Engineer: The target is a C40 family peptidase: MRQLGVPYRYGGSNPNGFDCSGLVHYSYNKAGKSVPRTTGALWDDARPVAEANLRAGDLLFFRISGKMSHVGLYIGGGRFVHAPSSGKRVTVADLQSDFYSSALIRAGRPR

The starting binder is a nanobody: QVQLQESGGGLVQPGGSLRLSCAASGTTLGLILMGWYRQAPGKERELVASILGDDMTNYAESVEGRFTISRDNVKNTLYLQMNSLKPEDTAMYYCRDLFTDSWGQGTQVTVSS

Predicted complex (target, then binder):
Amino acid sequence: MRQLGVPYRYGGSNPNGFDCSGLVHYSYNKAGKSVPRTTGALWDDARPVAEANLRAGDLLFFRISGKMSHVGLYIGGGRFVHAPSSGKRVTVADLQSDFYSSALIRAGRPR
Amino acid sequence: QVQLQESGGGLVQPGGSLRLSCAASGTTLGLILMGWYRQAPGKERELVASILGDDMTNYAESVEGRFTISRDNVKNTLYLQMNSLKPEDTAMYYCRDLFTDSWGQGTQVTVSS
């Protein structure tokens, strides 16, 4: 509940507000693992994972507006959690929706 | 609304084992980011173990090698296997969904001869 409905905040990485990579950074940090803070650095750091091998905790990288600019956190069952954009709140989305399935570039697993 | 219910606590002799369970209900996020905490009398709650995804675990130094956190996504249940228990492990044990910041009510573990 606390993370769902948390507003998107550019540069945010705590429960008062998240951007997309800030949500990922917070989640991994709570699990005792340090990961890069930005979407680009997460992309560079994570090893690719085939969609058939997705596990809860894997990162989903999306092309938005023509470039890789968005990351979400896979939670199983074809669903992921993310902080979508300004004016939106942390929410769960369906990976198989038309928008997200077509926007997905790859999945990755932090080293 | 996430609801968490711990079970499996009890009285055990030093060197014994217990497995704690945490049944989750009402969640839309599954058990993606979970932790076990404990609180001994007069002390602050402390993290015992946490898990993110399938195998990214973290343990307090005092329990590493003796305790194992795991989960069963089919049963929607988090576990803490506690082996080689010591009197110092005596505490109320809580599960926490770190993503929703929800706590269970706790289960007592008492290790004494």
């Amino acid at each position: 509940m606390r993370q769902l409905g948390v507003p998107y905040r550019y540069g945010g990485s705590n429960p008062n507000g998240f951007d997309c990579s800030g949500l990922v950074h917070y989640s991994y940090n709570k699990a005792g693992k340090s990961v890069p803070r930005t979407t680009g650095a997460l992309w560079d750091d994570a090893r690719p994972v085939a969609e058939a091998n997705l596990r809860a905790g894997d990162l989903l990288f999306f092309r938005i507006s023509g470039k890789m600019s968005h990351v979400g956190l896979y939670i199983g069952g074809g669903r992921f959690v993310h902080a979508p954009s300004s004016g939106k709140r942390v929410t769960v989305a369906d990976l198989q929706s038309d928008f997200y399935s077509s926007a997905l570039i790859r999945a990755g697993r932090p080293r | 609304q996430v609801q968490l219910q711990e079970s499996g606590g009890g009285l055990v002799q030093p060197g014994g084992s217990l497995r704690l369970s945490c049944a989750a209900s009402g969640t839309t996020l599954g058990l993606i980011l979970m932790g076990w905490y404990r609180q001994a009398p007069g002390k602050e709650r402390e993290l015992v173990a946490s898990i993110l995804g399938d195998d990214m675990t973290n343990y307090a130094e005092s329990v590493e090698g003796r305790f194992t956190i795991s989960r069963d996504n089919v049963k929607n249940t988090l576990y803490l296997q506690m082996n080689s228990l010591k009197p110092e492990d005596t505490a109320m044990y809580y599960c926490r969904d770190l993503f929703t910041d929800s706590w269970g009510q706790g289960t007592q573990v008492t290790v004494s001869s």

How does it sit?

Analyst: Structures and binding effects alike are computational predictions, not measurements. Numbering runs sequentially along each chain, with no antibody scheme.

In CDR1, Leu29 rests on target Leu4, Val81 and Val92, and Ile32 on target Ala56 and Ile75. Binder Leu33 and CDR2's Leu52 cover the target helix around Ser27 and Ala31, while binder Asp54 and Asp55 form salt bridges with target Arg55. In CDR3, Phe99 meets target Gln3, Leu23 and Val81.

Engineer: Does D101E strengthen or weaken the complex?

Analyst: It is predicted to do neither. Asp101 in CDR3 has no steady partner, and the longer glutamate only grazes target Tyr26. The charge is unchanged and the extra reach seems to add little. The starting design remains the parent sequence.

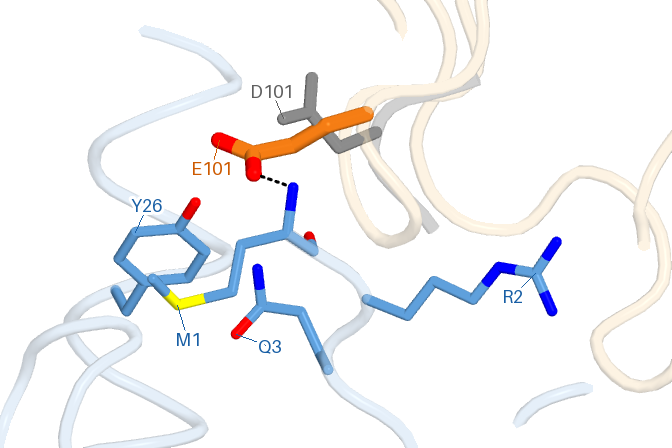
D101E, with the old side chain gray, the new one orange, and target Met1, Arg2, Gln3 and Tyr26 blue. The close-ups each come from a single predicted structure, whose polar contacts are dashed; only those that persist from model to model count as bonds in the text.

Engineer: Does I32F strengthen the binder's hold?

Analyst: Yes, predicted binding is far stronger. Phenylalanine keeps isoleucine's contacts with target Ala56 and Ile75 and adds the strand residues Gly57 and Leu73. The larger ring probably covers this nonpolar patch more fully. Elsewhere, binder Thr28 gains target Leu4, and binder Asp54 gains a hydrogen bond to the backbone of target Ala56. I32F joins the parent sequence.

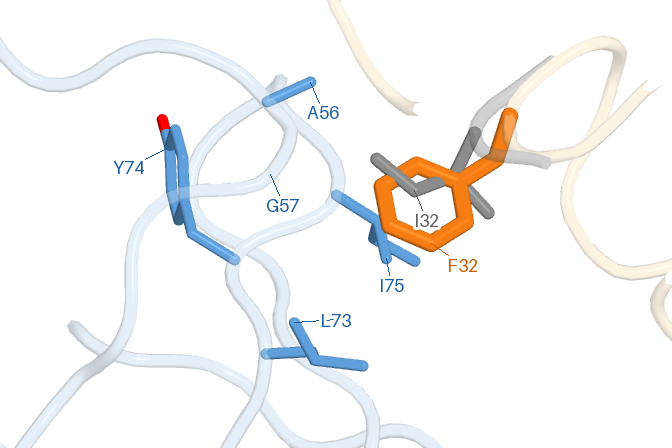
I32F beside target Ala56, Gly57, Leu73 and Ile75.

Engineer: Does the T28M variant bind less or more avidly than the parent sequence?

Analyst: About equally, by prediction. Either side chain at this CDR1 position lies against target Leu4, so methionine's length finds no new partner. A salt bridge appears between binder Asp101 and target Lys30 without evident benefit. Thr28 stays.

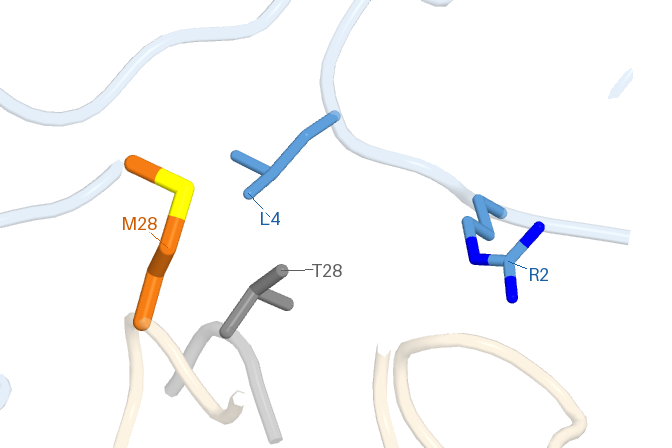
T28M with target Arg2 and Leu4.

Engineer: Is the binder improved by L52F?

Analyst: It appears not; predicted binding worsens sharply. Binder Leu52 nestles against Ser27, Tyr28 and Ala31 of the target helix. With phenylalanine, the binder cannot be placed reliably, so there are no new contacts to read. The ring may be too bulky for that space.

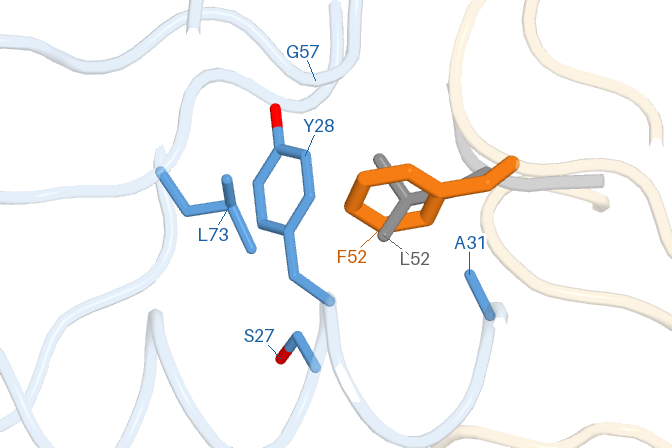
L52F near target Ser27, Tyr28 and Ala31.

Engineer: Is the effect of L52W on affinity positive, negative or null?

Analyst: Strongly negative, as modelled. Leucine's fit against the helix again gives way to an uncertain pose. Both rings are hydrophobic, which suggests that size and shape are the constraint. Leu52 stays.

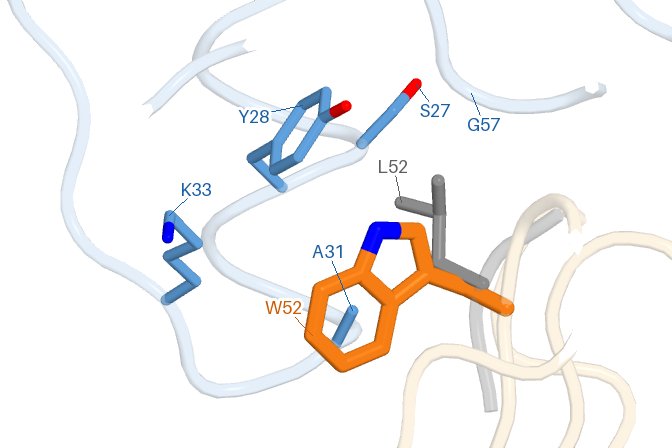
L52W near target Ser27, Tyr28, Ala31 and Lys33.

Engineer: Does G53D strengthen or weaken the complex?

Analyst: It is predicted to weaken it greatly. Gly53 in CDR2 lightly brushes target Ala56 and Gly57, and the variant has no dependable placement. There may be no room for a charged side chain, or the loop may need glycine's backbone freedom.

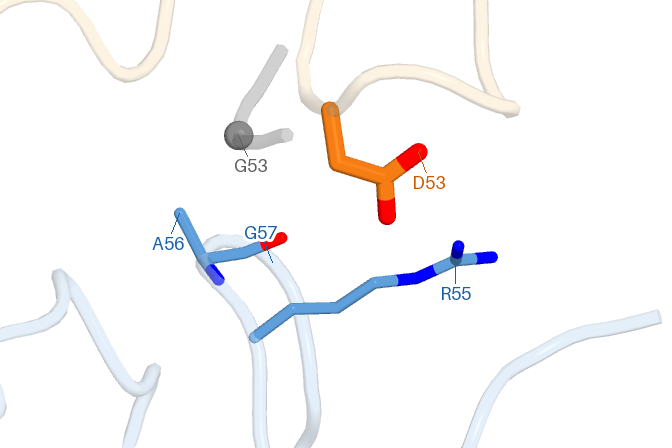
G53D with target Arg55, Ala56 and Gly57.

Engineer: Does D54Y tighten the hold on the target?

Analyst: No, computed binding stays roughly where it was. Tyrosine keeps this CDR2 position's packing against target Arg55 and its backbone-to-backbone hydrogen bond with target Ala56, but loses aspartate's other contacts with that alanine. Those seem dispensable, though the substitution earns no place in the parent sequence.

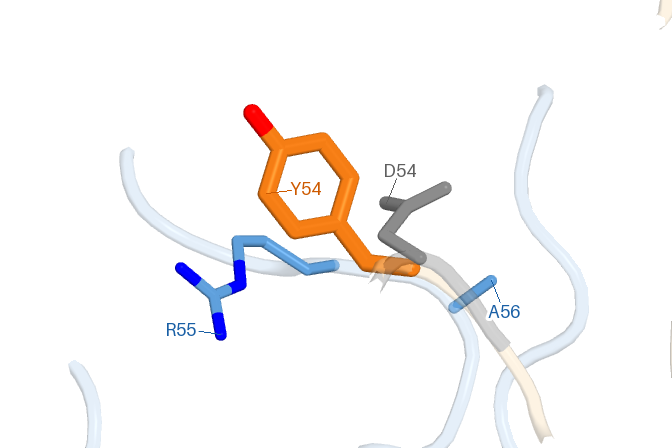
D54Y beside target Arg55 and Ala56.

Engineer: Does the S50R variant bind less or more avidly?

Analyst: Less avidly, in the prediction. Ser50 in CDR2 touches target Ala31 and hydrogen-bonds to its backbone. Arginine still touches it but bonds to the backbone of target Lys30, while binder Leu52 loses target Ser27 and binder Leu98 loses target Lys30. Accommodating the long, positive side chain may disturb its neighbours.

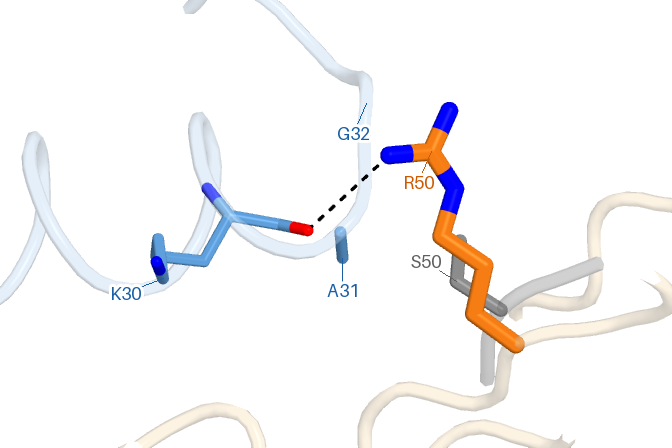
S50R with target Lys30, Ala31 and Gly32.

Engineer: Is the binder improved by L98W?

Analyst: It appears not; modelled binding is much worse. Both residues at this CDR3 position lean on target Lys30. With tryptophan, CDR3 gains contacts, but binder Thr28 loses target Leu4, and binder Asp54 loses packing and a hydrogen bond at target Ala56. The bulky ring may favor one loop at the others' expense.

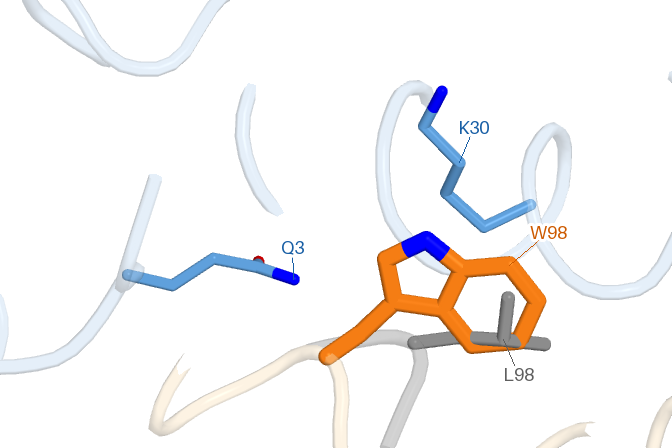
L98W near target Gln3 and Lys30.

Engineer: Is the effect of F99V positive, negative or null?

Analyst: Strongly negative for predicted affinity. Binder Phe99 lies against target Gln3, Leu4 and Leu23, and its backbone hydrogen-bonds to that glutamine. Valine yields no trustworthy pose. Short and branched next to the backbone, it may fail to reach the hydrophobic surface.

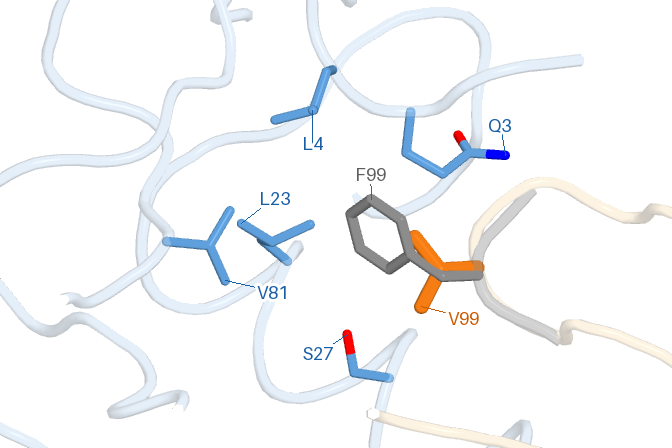
F99V laid onto the earlier design's pose, with target Gln3, Leu4, Leu23, Ser27 and Val81.

Engineer: Does F99L strengthen or weaken the complex?

Analyst: It strengthens the modelled complex. Leucine keeps target Leu23 and trades target Gln3 and Leu4 for Phe18 and Tyr26. Binder Leu29 also gains target Leu4 and Ile75, although some contacts with target Ala31 and Arg55 go. Longer than valine and more flexible than a ring, leucine may settle better against the helix. F99L joins I32F in the parent sequence.

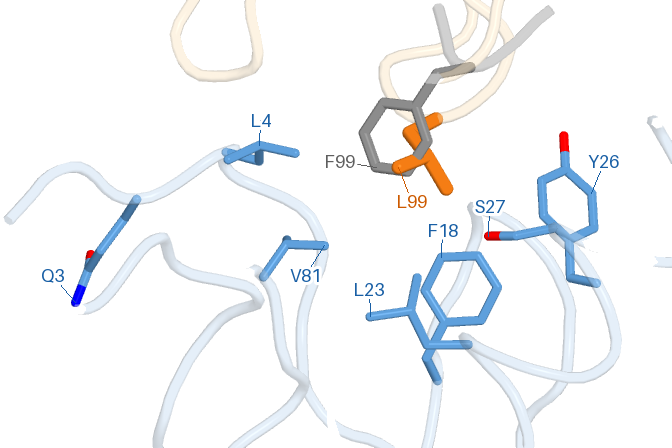
F99L among target Gln3, Leu4, Phe18, Leu23 and Tyr26.

Engineer: Does S50M strengthen the binder's hold?

Analyst: No, predicted binding gets far weaker. Binder Ser50 now hydrogen-bonds to the backbone of target Lys30. Methionine is larger and has no hydroxyl, and the variant finds no convincing position. As with arginine, a long side chain seems to fit poorly.

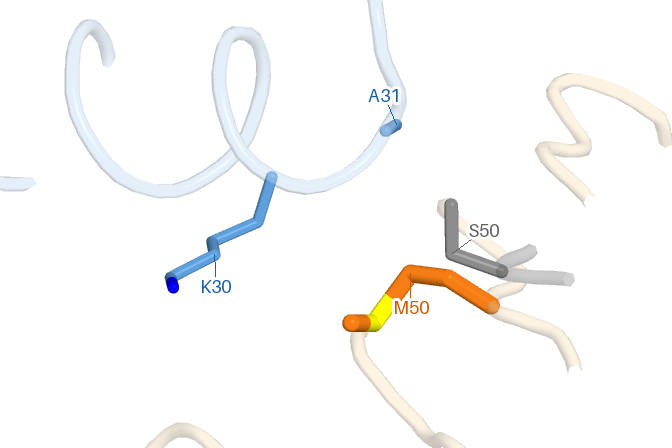
S50M beside target Lys30 and Ala31.

Engineer: Does the T100V variant bind less or more avidly than the parent sequence?

Analyst: About equally, as computed. Thr100 in CDR3 rests on target Leu4, which the similarly shaped valine only skims, while binder Asp54 gains contacts with target Ala56. The threonine hydroxyl appears unimportant. Thr100 stays.

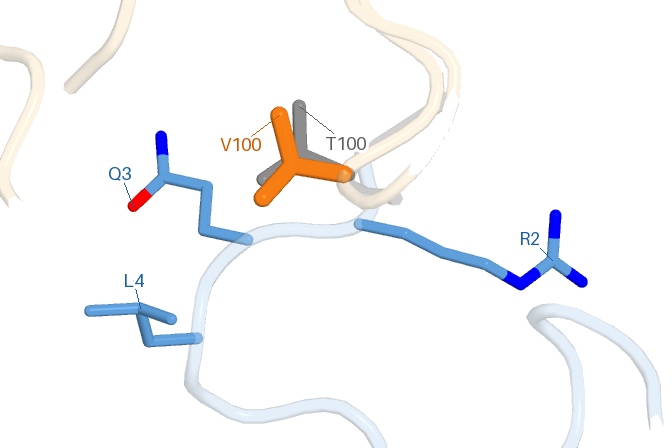
T100V with target Arg2, Gln3 and Leu4.

Engineer: Is the binder improved by L98F?

Analyst: It appears not; predicted binding worsens. Contact with target Lys30 persists, but the hydrogen bond from this position's backbone switches from target Tyr26 to Gln3. Together with the tryptophan trial, this suggests that an aromatic ring here seats CDR3 less favorably than leucine does.

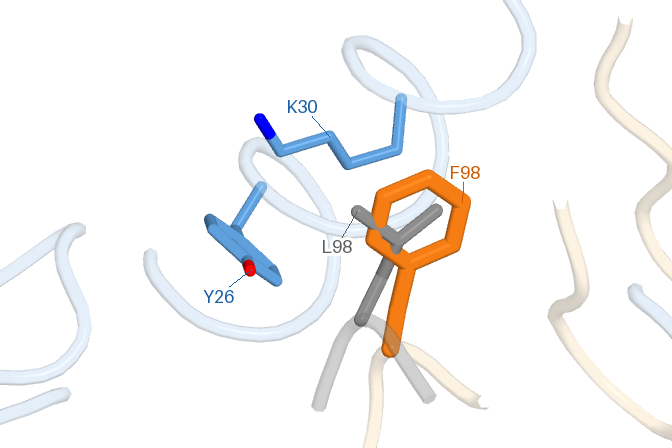
L98F near target Tyr26 and Lys30.

Engineer: With Leu99 in the parent sequence, is the effect of L52W positive, negative or null?

Analyst: Again strongly negative in the prediction. Binder Leu52 still fits against target Ser27, Tyr28 and Ala31, and tryptophan still leaves the pose unresolved. The CDR3 change apparently opens no room here.

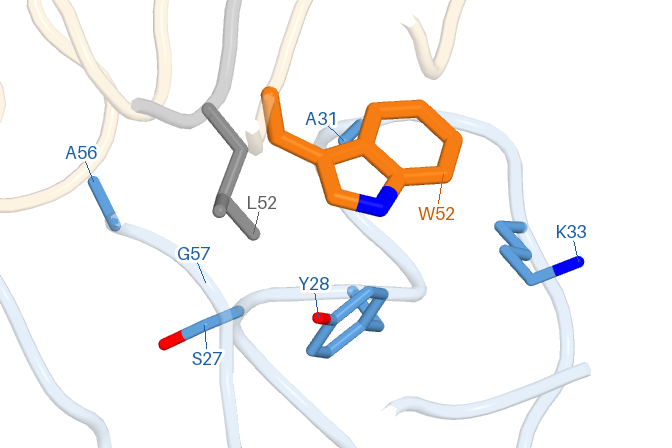
L52W with target Ser27, Tyr28, Ala31, Lys33 and Ala56.

Engineer: Does S50A strengthen or weaken the complex?

Analyst: It is expected to weaken it. Alanine loses serine's hydrogen bond and hardly reaches target Lys30. Binder Asn58 picks up a bond to that lysine's backbone, but binder Leu33 loses its packing there. Smallness alone seems insufficient: the three substitutions at binder position 50 point to a compact hydrogen-bond donor.

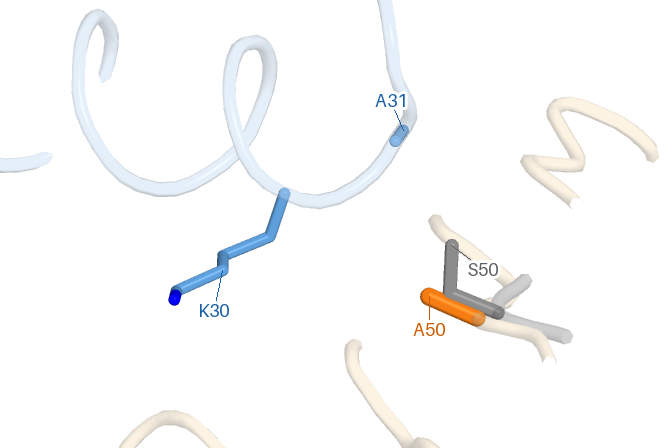
S50A beside target Lys30 and Ala31.

Engineer: Does L99R tighten the hold on the target?

Analyst: No, modelled binding gets much weaker. Binder Leu99 sits among target Phe18, Leu23 and Tyr26, whereas the arginine variant cannot be placed with any certainty. Burying a charge among those hydrophobic side chains is probably costly.

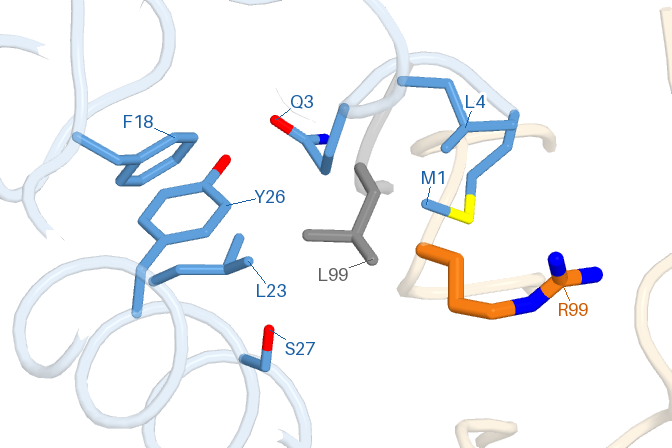
L99R among target Leu4, Phe18, Leu23 and Tyr26.

Engineer: Does the F32Y variant bind less or more avidly?

Analyst: Far less avidly, by prediction. Of the phenylalanine's target partners, Ala56, Gly57, Leu73 and Ile75, tyrosine keeps only Ile75, adding target Val81 and a hydrogen bond to target Ser27. The pose shifts, and binder Thr28 and Leu29 lose packing. The hydroxyl's need for a polar partner may pull the ring off its nonpolar patch.

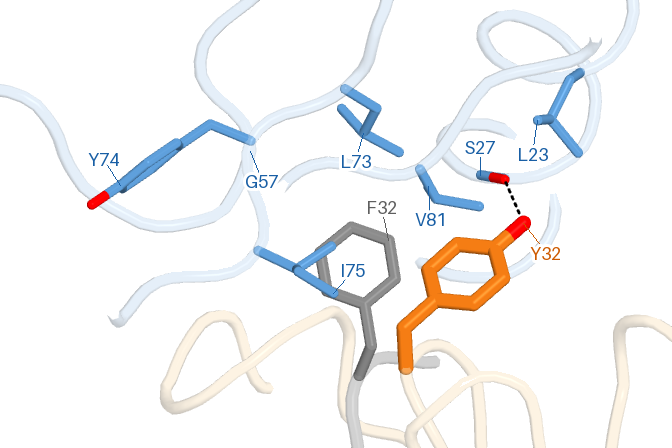
F32Y with target Ser27, Gly57, Leu73, Ile75 and Val81.

Engineer: Is the binder improved by D101T?

Analyst: It appears so; predicted binding improves. Aspartate only grazes Pro15, in a target loop, while threonine settles against it. Binder Arg96 also no longer sits close to the like-charged target Lys30. A neutral side chain with a methyl group plausibly suits proline's ring, consistent with the earlier glutamate bringing no gain. D101T is carried forward.

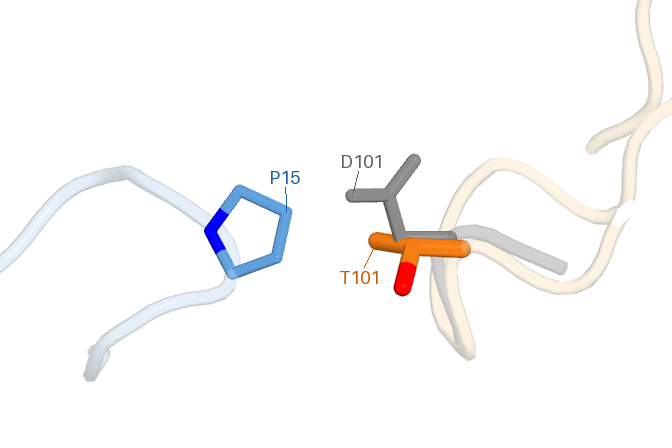
D101T beside target Pro15.

Engineer: Which design comes out best overall?

Analyst: I32F/F99L/D101T, which has a confidently modelled interface and is predicted to bind far better than the start: QVQLQESGGGLVQPGGSLRLSCAASGTTLGLFLMGWYRQAPGKERELVASILGDDMTNYAESVEGRFTISRDNVKNTLYLQMNSLKPEDTAMYYCRDLLTTSWGQGTQVTVSS

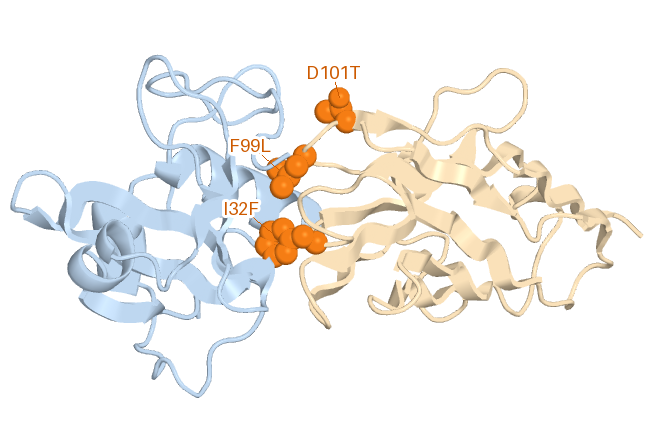
The whole final complex, with the target pale blue, the binder pale orange and the I32F/F99L/D101T side chains as orange spheres.

Engineer: What does this target want from a binder?

Analyst: The predictions favor closely fitted hydrophobic side chains in all three loops. Binder position 32 prefers phenylalanine against target Ala56, Gly57, Leu73 and Ile75, the source of the largest gain. Leucine suits binder position 52 against the target helix, position 98 against target Lys30, and position 99 against target Phe18 and Tyr26. Serine at binder position 50 supplies a compact hydrogen bond to the target backbone, and threonine at 101 suits target Pro15.

Binder Leu29, Leu33 and Met56 add packing, and Asp55 keeps its salt bridge with target Arg55, though no trial tests them. Binder positions 28, 54 and 100 each tolerate the one substitution tried.

The predictions disfavor aromatic rings at binder positions 52 and 98, aspartate in place of Gly53, tyrosine at 32, valine or arginine at 99, and either lengthening Ser50 or removing its hydroxyl.